The chemical problem at this site on a Sphingomonadales toxin was to cover several kinds of surface with one antibody Fv: a helix displaying both acidic and basic side chains, a largely nonpolar loop, and the start of the protein chain.

Target sequence: MTVAVSFATAAERDLAEISTYTEAEWGASQAKAYLLAIADAIDRIAAFPGIGSPINDVRSGYRKFRVESHNLYYRHRGTGIEIVRILHQRADHSPKL

Starting Fv: VH: EVQLEQSGAELMKPGASVKISCKATGYTIGNSRYEWIKQRPGHSLEWIGEILPGFGKAYYNEKVKGKVTFTADASSNTAYMQLSSLTSEDSAVYYCARTNRTINYWGQGTTLTVSS VL: DIELTQSPATLSVTPGDSVSLSCRASQSVGSYLHWYQQKSHESPRLLIKYASELESGIPSRFSGSGSGTDFTLSINSVETEDFGVYFCQQTYAAPATFGGGTKLDIK

Predicted complex (target, then binder):
Amino acid sequence: MTVAVSFATAAERDLAEISTYTEAEWGASQAKAYLLAIADAIDRIAAFPGIGSPINDVRSGYRKFRVESHNLYYRHRGTGIEIVRILHQRADHSPKL
Amino acid sequence: EVQLEQSGAELMKPGASVKISCKATGYTIGNSRYEWIKQRPGHSLEWIGEILPGFGKAYYNEKVKGKVTFTADASSNTAYMQLSSLTSEDSAVYYCARTNRTINYWGQGTTLTVSS
Amino acid sequence: DIELTQSPATLSVTPGDSVSLSCRASQSVGSYLHWYQQKSHESPRLLIKYASELESGIPSRFSGSGSGTDFTLSINSVETEDFGVYFCQQTYAAPATFGGGTKLDIK
């Protein structure tokens, strides 16, 4: 059983930036593998929406899930989820959330 | 409409291995996962894990780690579950299921009996 | 693992009665709780998804309610075809887990 998934505009931009950066640094094959890992992580969140760690101390109702060198930030929307940001694990995320 | 056809009943000895298949027919299944569920007689249902056939990536219940291996063949719409080092505790009916937000289909079940 | 406790274990009723089956989670599962029916020698059948959404093809006498930790499956005017075992399942956190079941018997 999987829930509906939506993307905030900022998350779509984050994904495009990751794709562009990874392709420039590591080539098209590595960029494709990285994006597939992100897609798999999103499918896993859709299967188990509670799998991520809560970050209520930063933003109430948000959760994060680590994939490769990035965190997927998401929240519940009805019975579905919204991917709100996809940020590098070492970035300061408070201003961006 | 989708149907899930599982391989037939198995009678096995302790220490053996067995491979159970689950074939999807009906051509209406989109990008959905295979899930595997165990039911021992007189017990509730136990989620074993899942496989995403497009990625070939499997996730297992920690309780069955090292016991179970999932594979899938996307071209034949078939998923497989292999159980190794069989014991009497593996005697159960095993179900496969395909699910997403709008689809929930279960196979007919495969009865595994492990007897010395 | 999130434990689901179903009560009662067995419920004996006469056709035409209305019944409620309880499922309680060991921690909040939001609305990510589903109800299945299993008849003897059959695979489970999904009735209710996401606490309250009736699955296509399921009679409207079935309904689900609740959120968080406490959930109820209701059957208005039980029919003879409704006898069997009912399981709740959570899909909030991995691994997915099922309740122990409630057997609905004819009185």

Residues are numbered sequentially along each chain. Every structure and binding outcome here was computed, and none was measured.

In the starting model, the heavy chain faced the target helix bearing D40, D43 and R44, and light CDR-L3 lay along the target's F48, P49 and G50. Both chains met the target's N-terminal M1 and T2.

The first design combined heavy R33->N and heavy K57->V. R33, in CDR-H1, had grazed target T2, D43 and A47, while K57, in CDR-H2, rested against target D40. In this variant, predicted recognition of the target was far poorer than in the starting design. N33 and V57 made only glancing contacts. Removing positive charges near the helix's aspartates was a plausible cause, though the substitutions could not be judged separately.

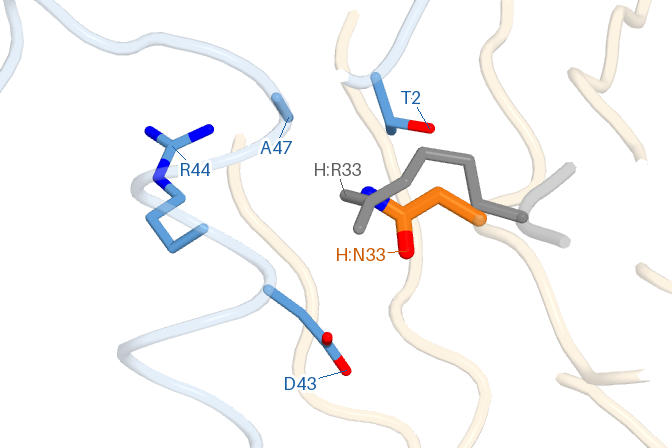
Heavy R33->N near target T2, D43, R44 and A47, with the old side chain gray, the new one orange and target residues blue. These views use one predicted model apiece and draw its polar contacts as dashes; the discussion ignores those that don't recur across predictions.

Light T91->R replaced a CDR-L3 threonine that brushed target A47, F48 and P49. What it did, basically, was reduce predicted binding. R91 reached F48, but light Y32 lost target V3, and light H34 and L46 lost target M1. A long, charged side chain probably crowded this nonpolar area.

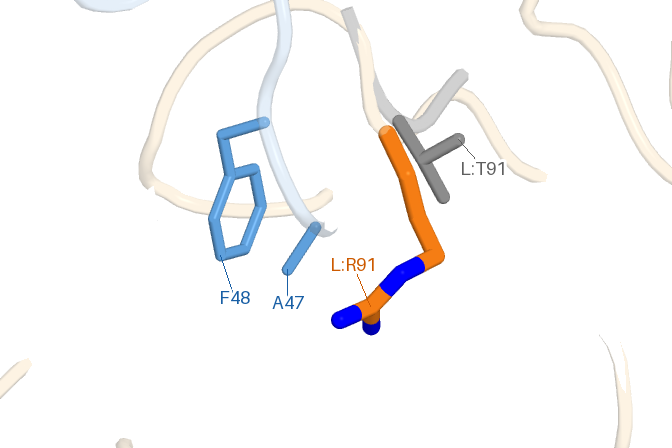
Light T91->R beside target A47 and F48.

Light Y92->F removed a hydroxyl from CDR-L3. The tyrosine had hydrogen-bonded to target R63 and lain against target G50, with a backbone-to-backbone hydrogen bond there too. Against the target, this form was predicted to perform on a par with the starting design, which stayed in place. F92 kept the G50 contacts and lost the bond to R63, suggesting that the hydroxyl added little.

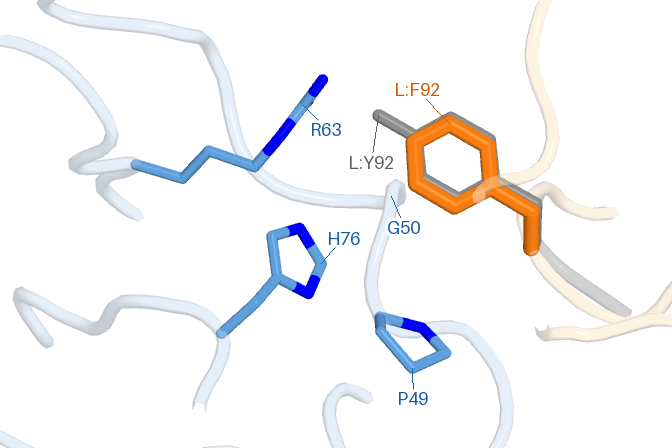
Light Y92->F with target P49, G50, R63 and H76.

Heavy T99->Y came with light S31->A. T99, in CDR-H3, had hydrogen-bonded to the backbone of target M1, whereas S31, in CDR-L1, had no lasting contact. The variant showed much poorer predicted binding. Y99 lay against target A47 instead, and the light-chain contacts disturbed by T91->R were lost again. A31 stayed clear of the target. The bulky ring may have displaced the target's N-terminus, although neither substitution was tested alone.

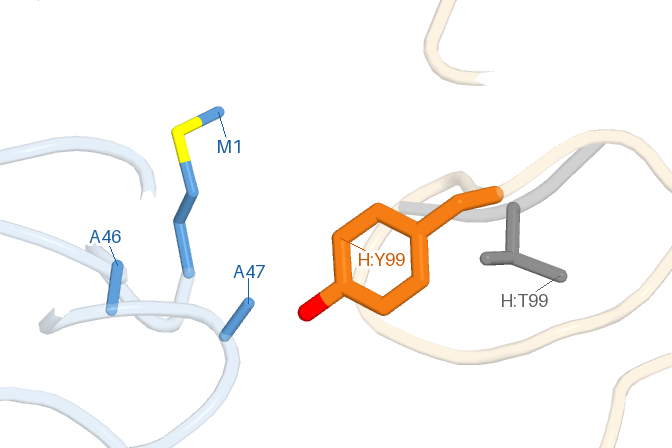
Heavy T99->Y among target M1, A46 and A47.

The next design paired heavy K57->R with heavy N100->D. K57 had leaned on target D40, and N100, in CDR-H3, had skimmed target M1 and T2. Grafting the pair onto the starting design left its predicted grip essentially unchanged, and neither was kept. R57 formed a salt bridge with D40, while D100 had no persistent contact. Either both changes mattered little or their effects cancelled.

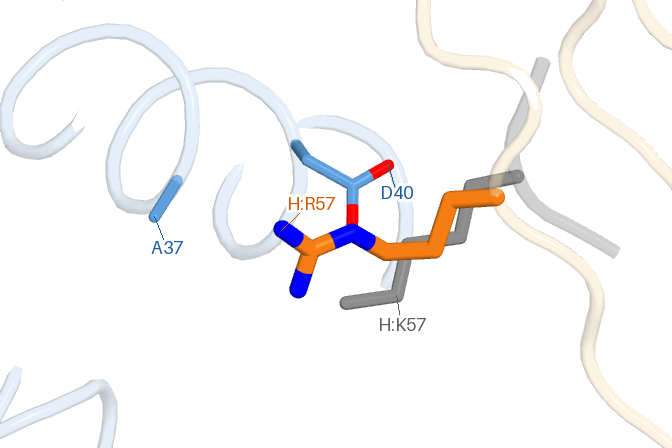
Heavy K57->R near target A37 and D40.

Light A93->V enlarged a CDR-L3 residue that had only just reached target F48. The entry for this design was a predicted improvement, making it the best design so far. V93 settled against target G50, and light Y92 gained contact with target P49. Glycine leaves the backbone exposed, and a compact branched side chain probably covered it better than a methyl group.

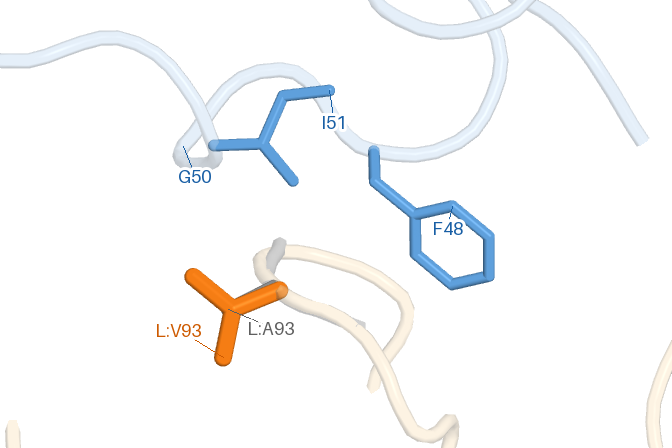
Light A93->V with target F48, G50 and I51.

With V93 carried forward, heavy E35->L and light Y92->S were introduced together. E35, in CDR-H1, touched target M1 only lightly in this model, while Y92 covered target P49 and G50. Predicted recognition was far poorer than in the best design so far. L35 had no stable contact, and S92 kept only the backbone hydrogen bond to G50, although light V93 gained target I51. Losing the ring, or the acid near the target's N-terminus, could each have been responsible.

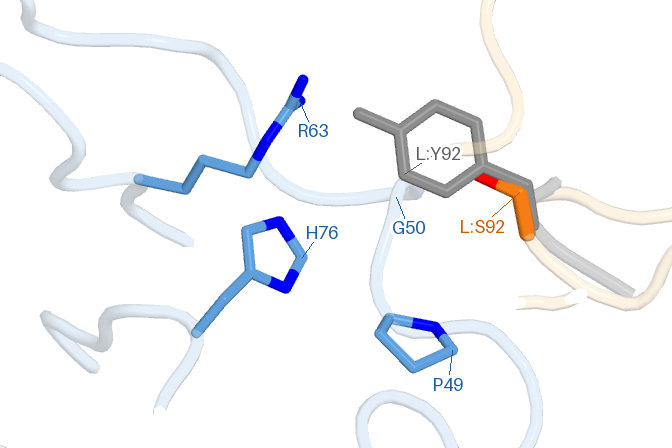
Light Y92->S with target P49, G50, R63 and H76.

Light A94->P altered a CDR-L3 alanine that sat against target F48. Its effect was to boost predicted binding, and it joined V93 in the best design so far. P94 touched both F48 and target I51. Heavy R101 also gained target A4, while light T91 lost F48. Proline likely suited this spot by adding nonpolar surface and restraining the loop's backbone.

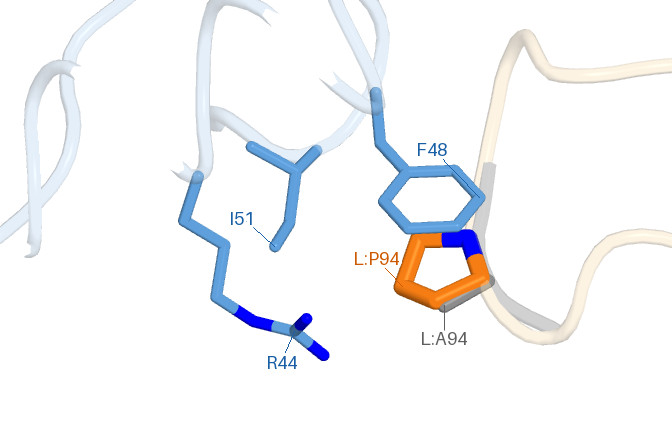
Light A94->P near target R44, F48 and I51.

Light Y32->M was then combined with light P94->K. Y32, in CDR-L1, had contacted target V3, P49, H76 and T79, hydrogen-bonding to H76 and the T79 backbone. P94 had covered target F48 and I51. This form was predicted to perform far worse than the best design so far. The complex could not be modelled reliably, so new contacts were unknown. A charge on that nonpolar patch was a reasonable suspect, but the methionine could not be excluded.

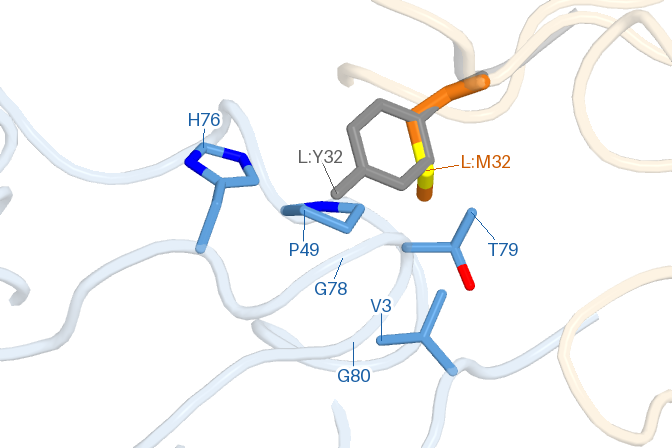
Light Y32->M, laid onto the earlier design's pose, with target V3, P49, H76 and T79.

Heavy R33->E reversed the charge of a residue that by now lay against target D43 and formed a salt bridge with it. The variant showed much poorer predicted binding. E33 hydrogen-bonded to the backbone of target M1, and the bridge was gone. Repulsion from the helix's aspartates probably added to the loss. This single substitution also strengthened the suspicion that removing R33 had harmed the first design.

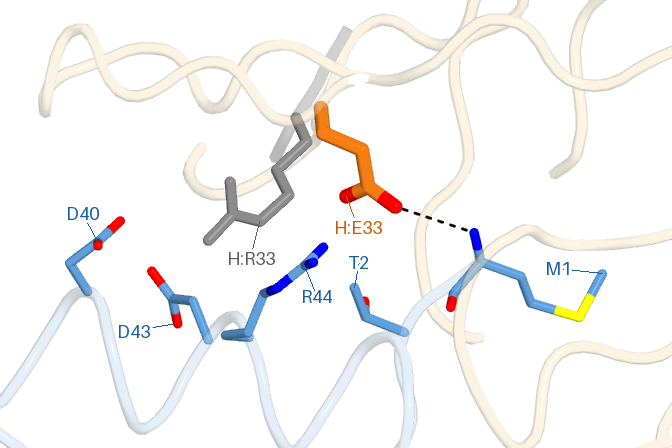
Heavy R33->E with target M1, T2, D40, D43 and R44.

Light Y92->K and light P95->M changed CDR-L3 together. Y92 had lain over target P49 and G50, and P95 had grazed target F48. Grafting them onto the best design so far greatly loosened its predicted grip. No trustworthy placement emerged, leaving no contacts to explain the result. The loss of the ring, a positive charge near target R63, or a more flexible loop might each have contributed.

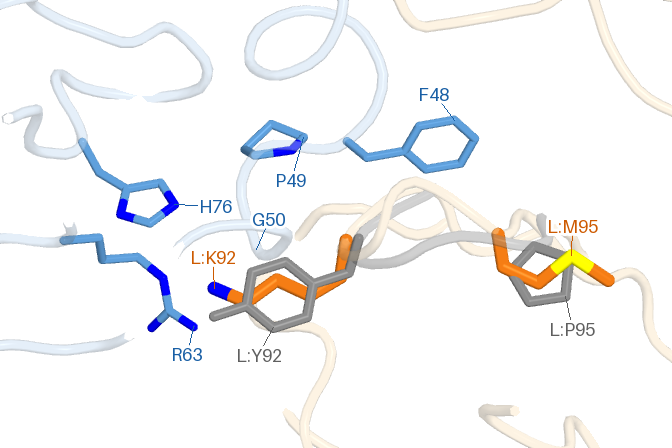
Light Y92->K and P95->M, laid onto the earlier design's pose, with target F48, P49, G50 and R63.

Heavy T99->L replaced a threonine that in the current model rested against target M1. The entry here was no real predicted change, and the threonine was retained. L99 also touched M1, while heavy F55 lost target L36. Set beside the tyrosine design, this suggested room for a moderate aliphatic side chain, though perhaps not for a large ring.

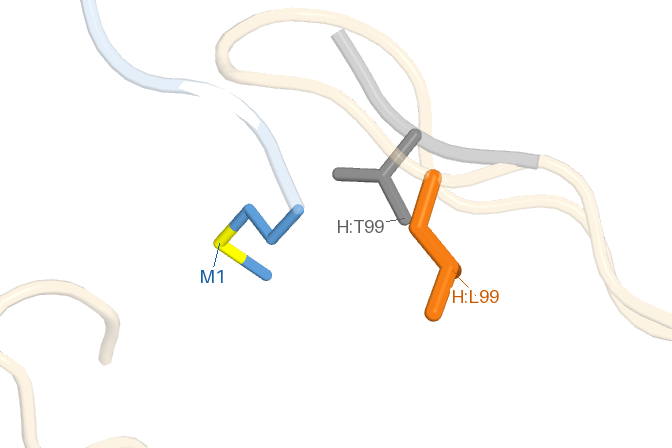
Heavy T99->L beside target M1.

Heavy R101->T was paired with light Y32->L. R101, in CDR-H3, had touched target A4 and hydrogen-bonded to target T79, and Y32 had spanned target V3, P49, H76 and T79. Predicted recognition improved, and both substitutions entered the best design so far. T101 kept A4 and hydrogen-bonded to target T2 through both backbone and side chain. L32 retained only P49, and light T91 regained target F48. A short polar residue may have fitted the target's N-terminal segment better, but neither substitution could be credited alone.

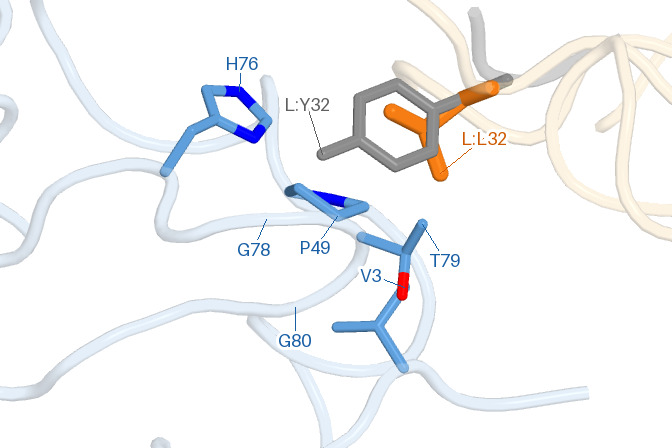
Light Y32->L with target V3, P49, H76 and T79.

Light L32->W put an aromatic ring where the leucine had touched only target P49. What it did was leave predicted binding about as it was, so leucine stayed. W32 reached P49, H76 and T79 and hydrogen-bonded to the T79 backbone. Heavy N100 gained a backbone hydrogen bond with target T2 and light Y92 reached H76, while heavy T101 lost target A4. The wider reach apparently brought no net benefit.

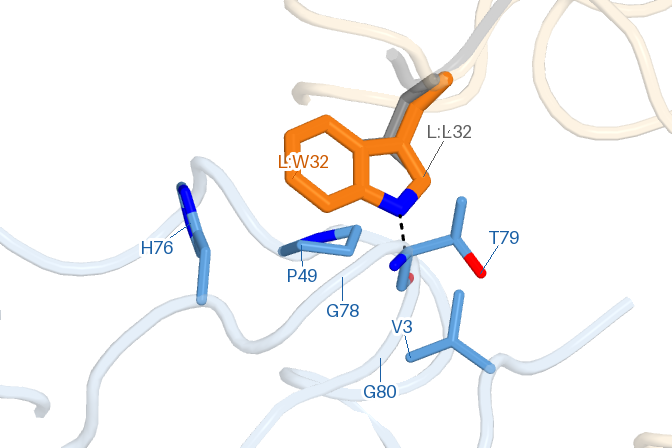
Light L32->W with target V3, P49, H76 and T79.

Heavy Y59->F removed the hydroxyl from a CDR-H2 tyrosine that hydrogen-bonded to target D40 and lay against target R44. This form was predicted to perform worse than the best design so far. F59 kept R44 but lost the hydrogen bond. Heavy F55 also lost target A39 and D43, and heavy K57 lost D40. Unlike the hydroxyl of light Y92, this one seemed to matter, perhaps by holding its loop against the helix.

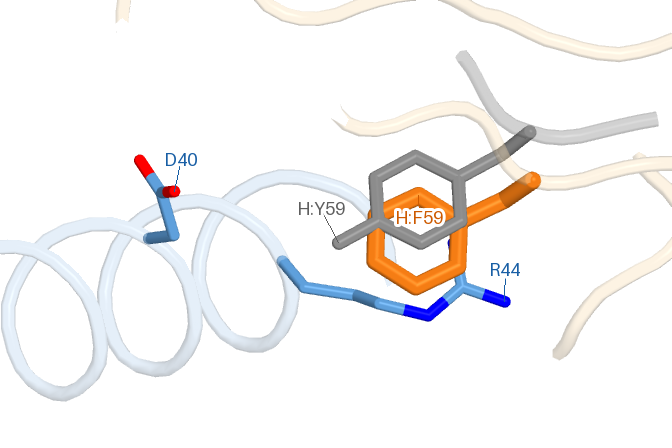
Heavy Y59->F with target D40 and R44.

The best design overall carried light Y32->L, A93->V and A94->P together with heavy R101->T. Its interface was modelled with confidence, and it was predicted to bind far better than the starting design.

Final Fv: VH: EVQLEQSGAELMKPGASVKISCKATGYTIGNSRYEWIKQRPGHSLEWIGEILPGFGKAYYNEKVKGKVTFTADASSNTAYMQLSSLTSEDSAVYYCARTNTTINYWGQGTTLTVSS VL: DIELTQSPATLSVTPGDSVSLSCRASQSVGSLLHWYQQKSHESPRLLIKYASELESGIPSRFSGSGSGTDFTLSINSVETEDFGVYFCQQTYVPPATFGGGTKLDIK

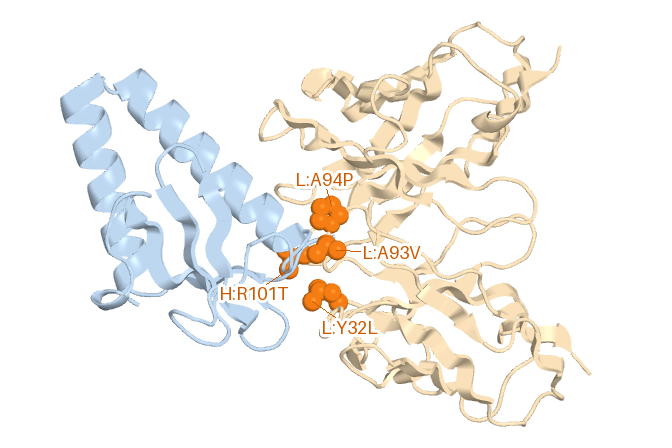
The whole final complex, with the target pale blue, the binder pale orange and side chains that differ from the start as orange spheres.

Along the target helix, the predictions favored complementary charge and hydrogen bonding: heavy R33 opposite target D43, and the hydroxyl of heavy Y59 at target D40. Heavy E50, paired with target R44, and heavy F55, lying along the helix, were never varied. Over target F48 to I51, they favored compact nonpolar side chains, valine at light 93 and proline at light 94, beside a ring at light 92 whose hydroxyl was optional. At the target's N-terminus, the preferred design had heavy E35 and threonines at heavy 99 and 101, with leucine tolerated at 99. Leucine and tryptophan served about equally at light 32.

The predictions argued against an acid at heavy 33, arginine at light 91 and phenylalanine at heavy 59. On the weaker evidence of paired substitutions, they also discouraged a large ring at heavy 99, serine or lysine at light 92, and lysine at light 94.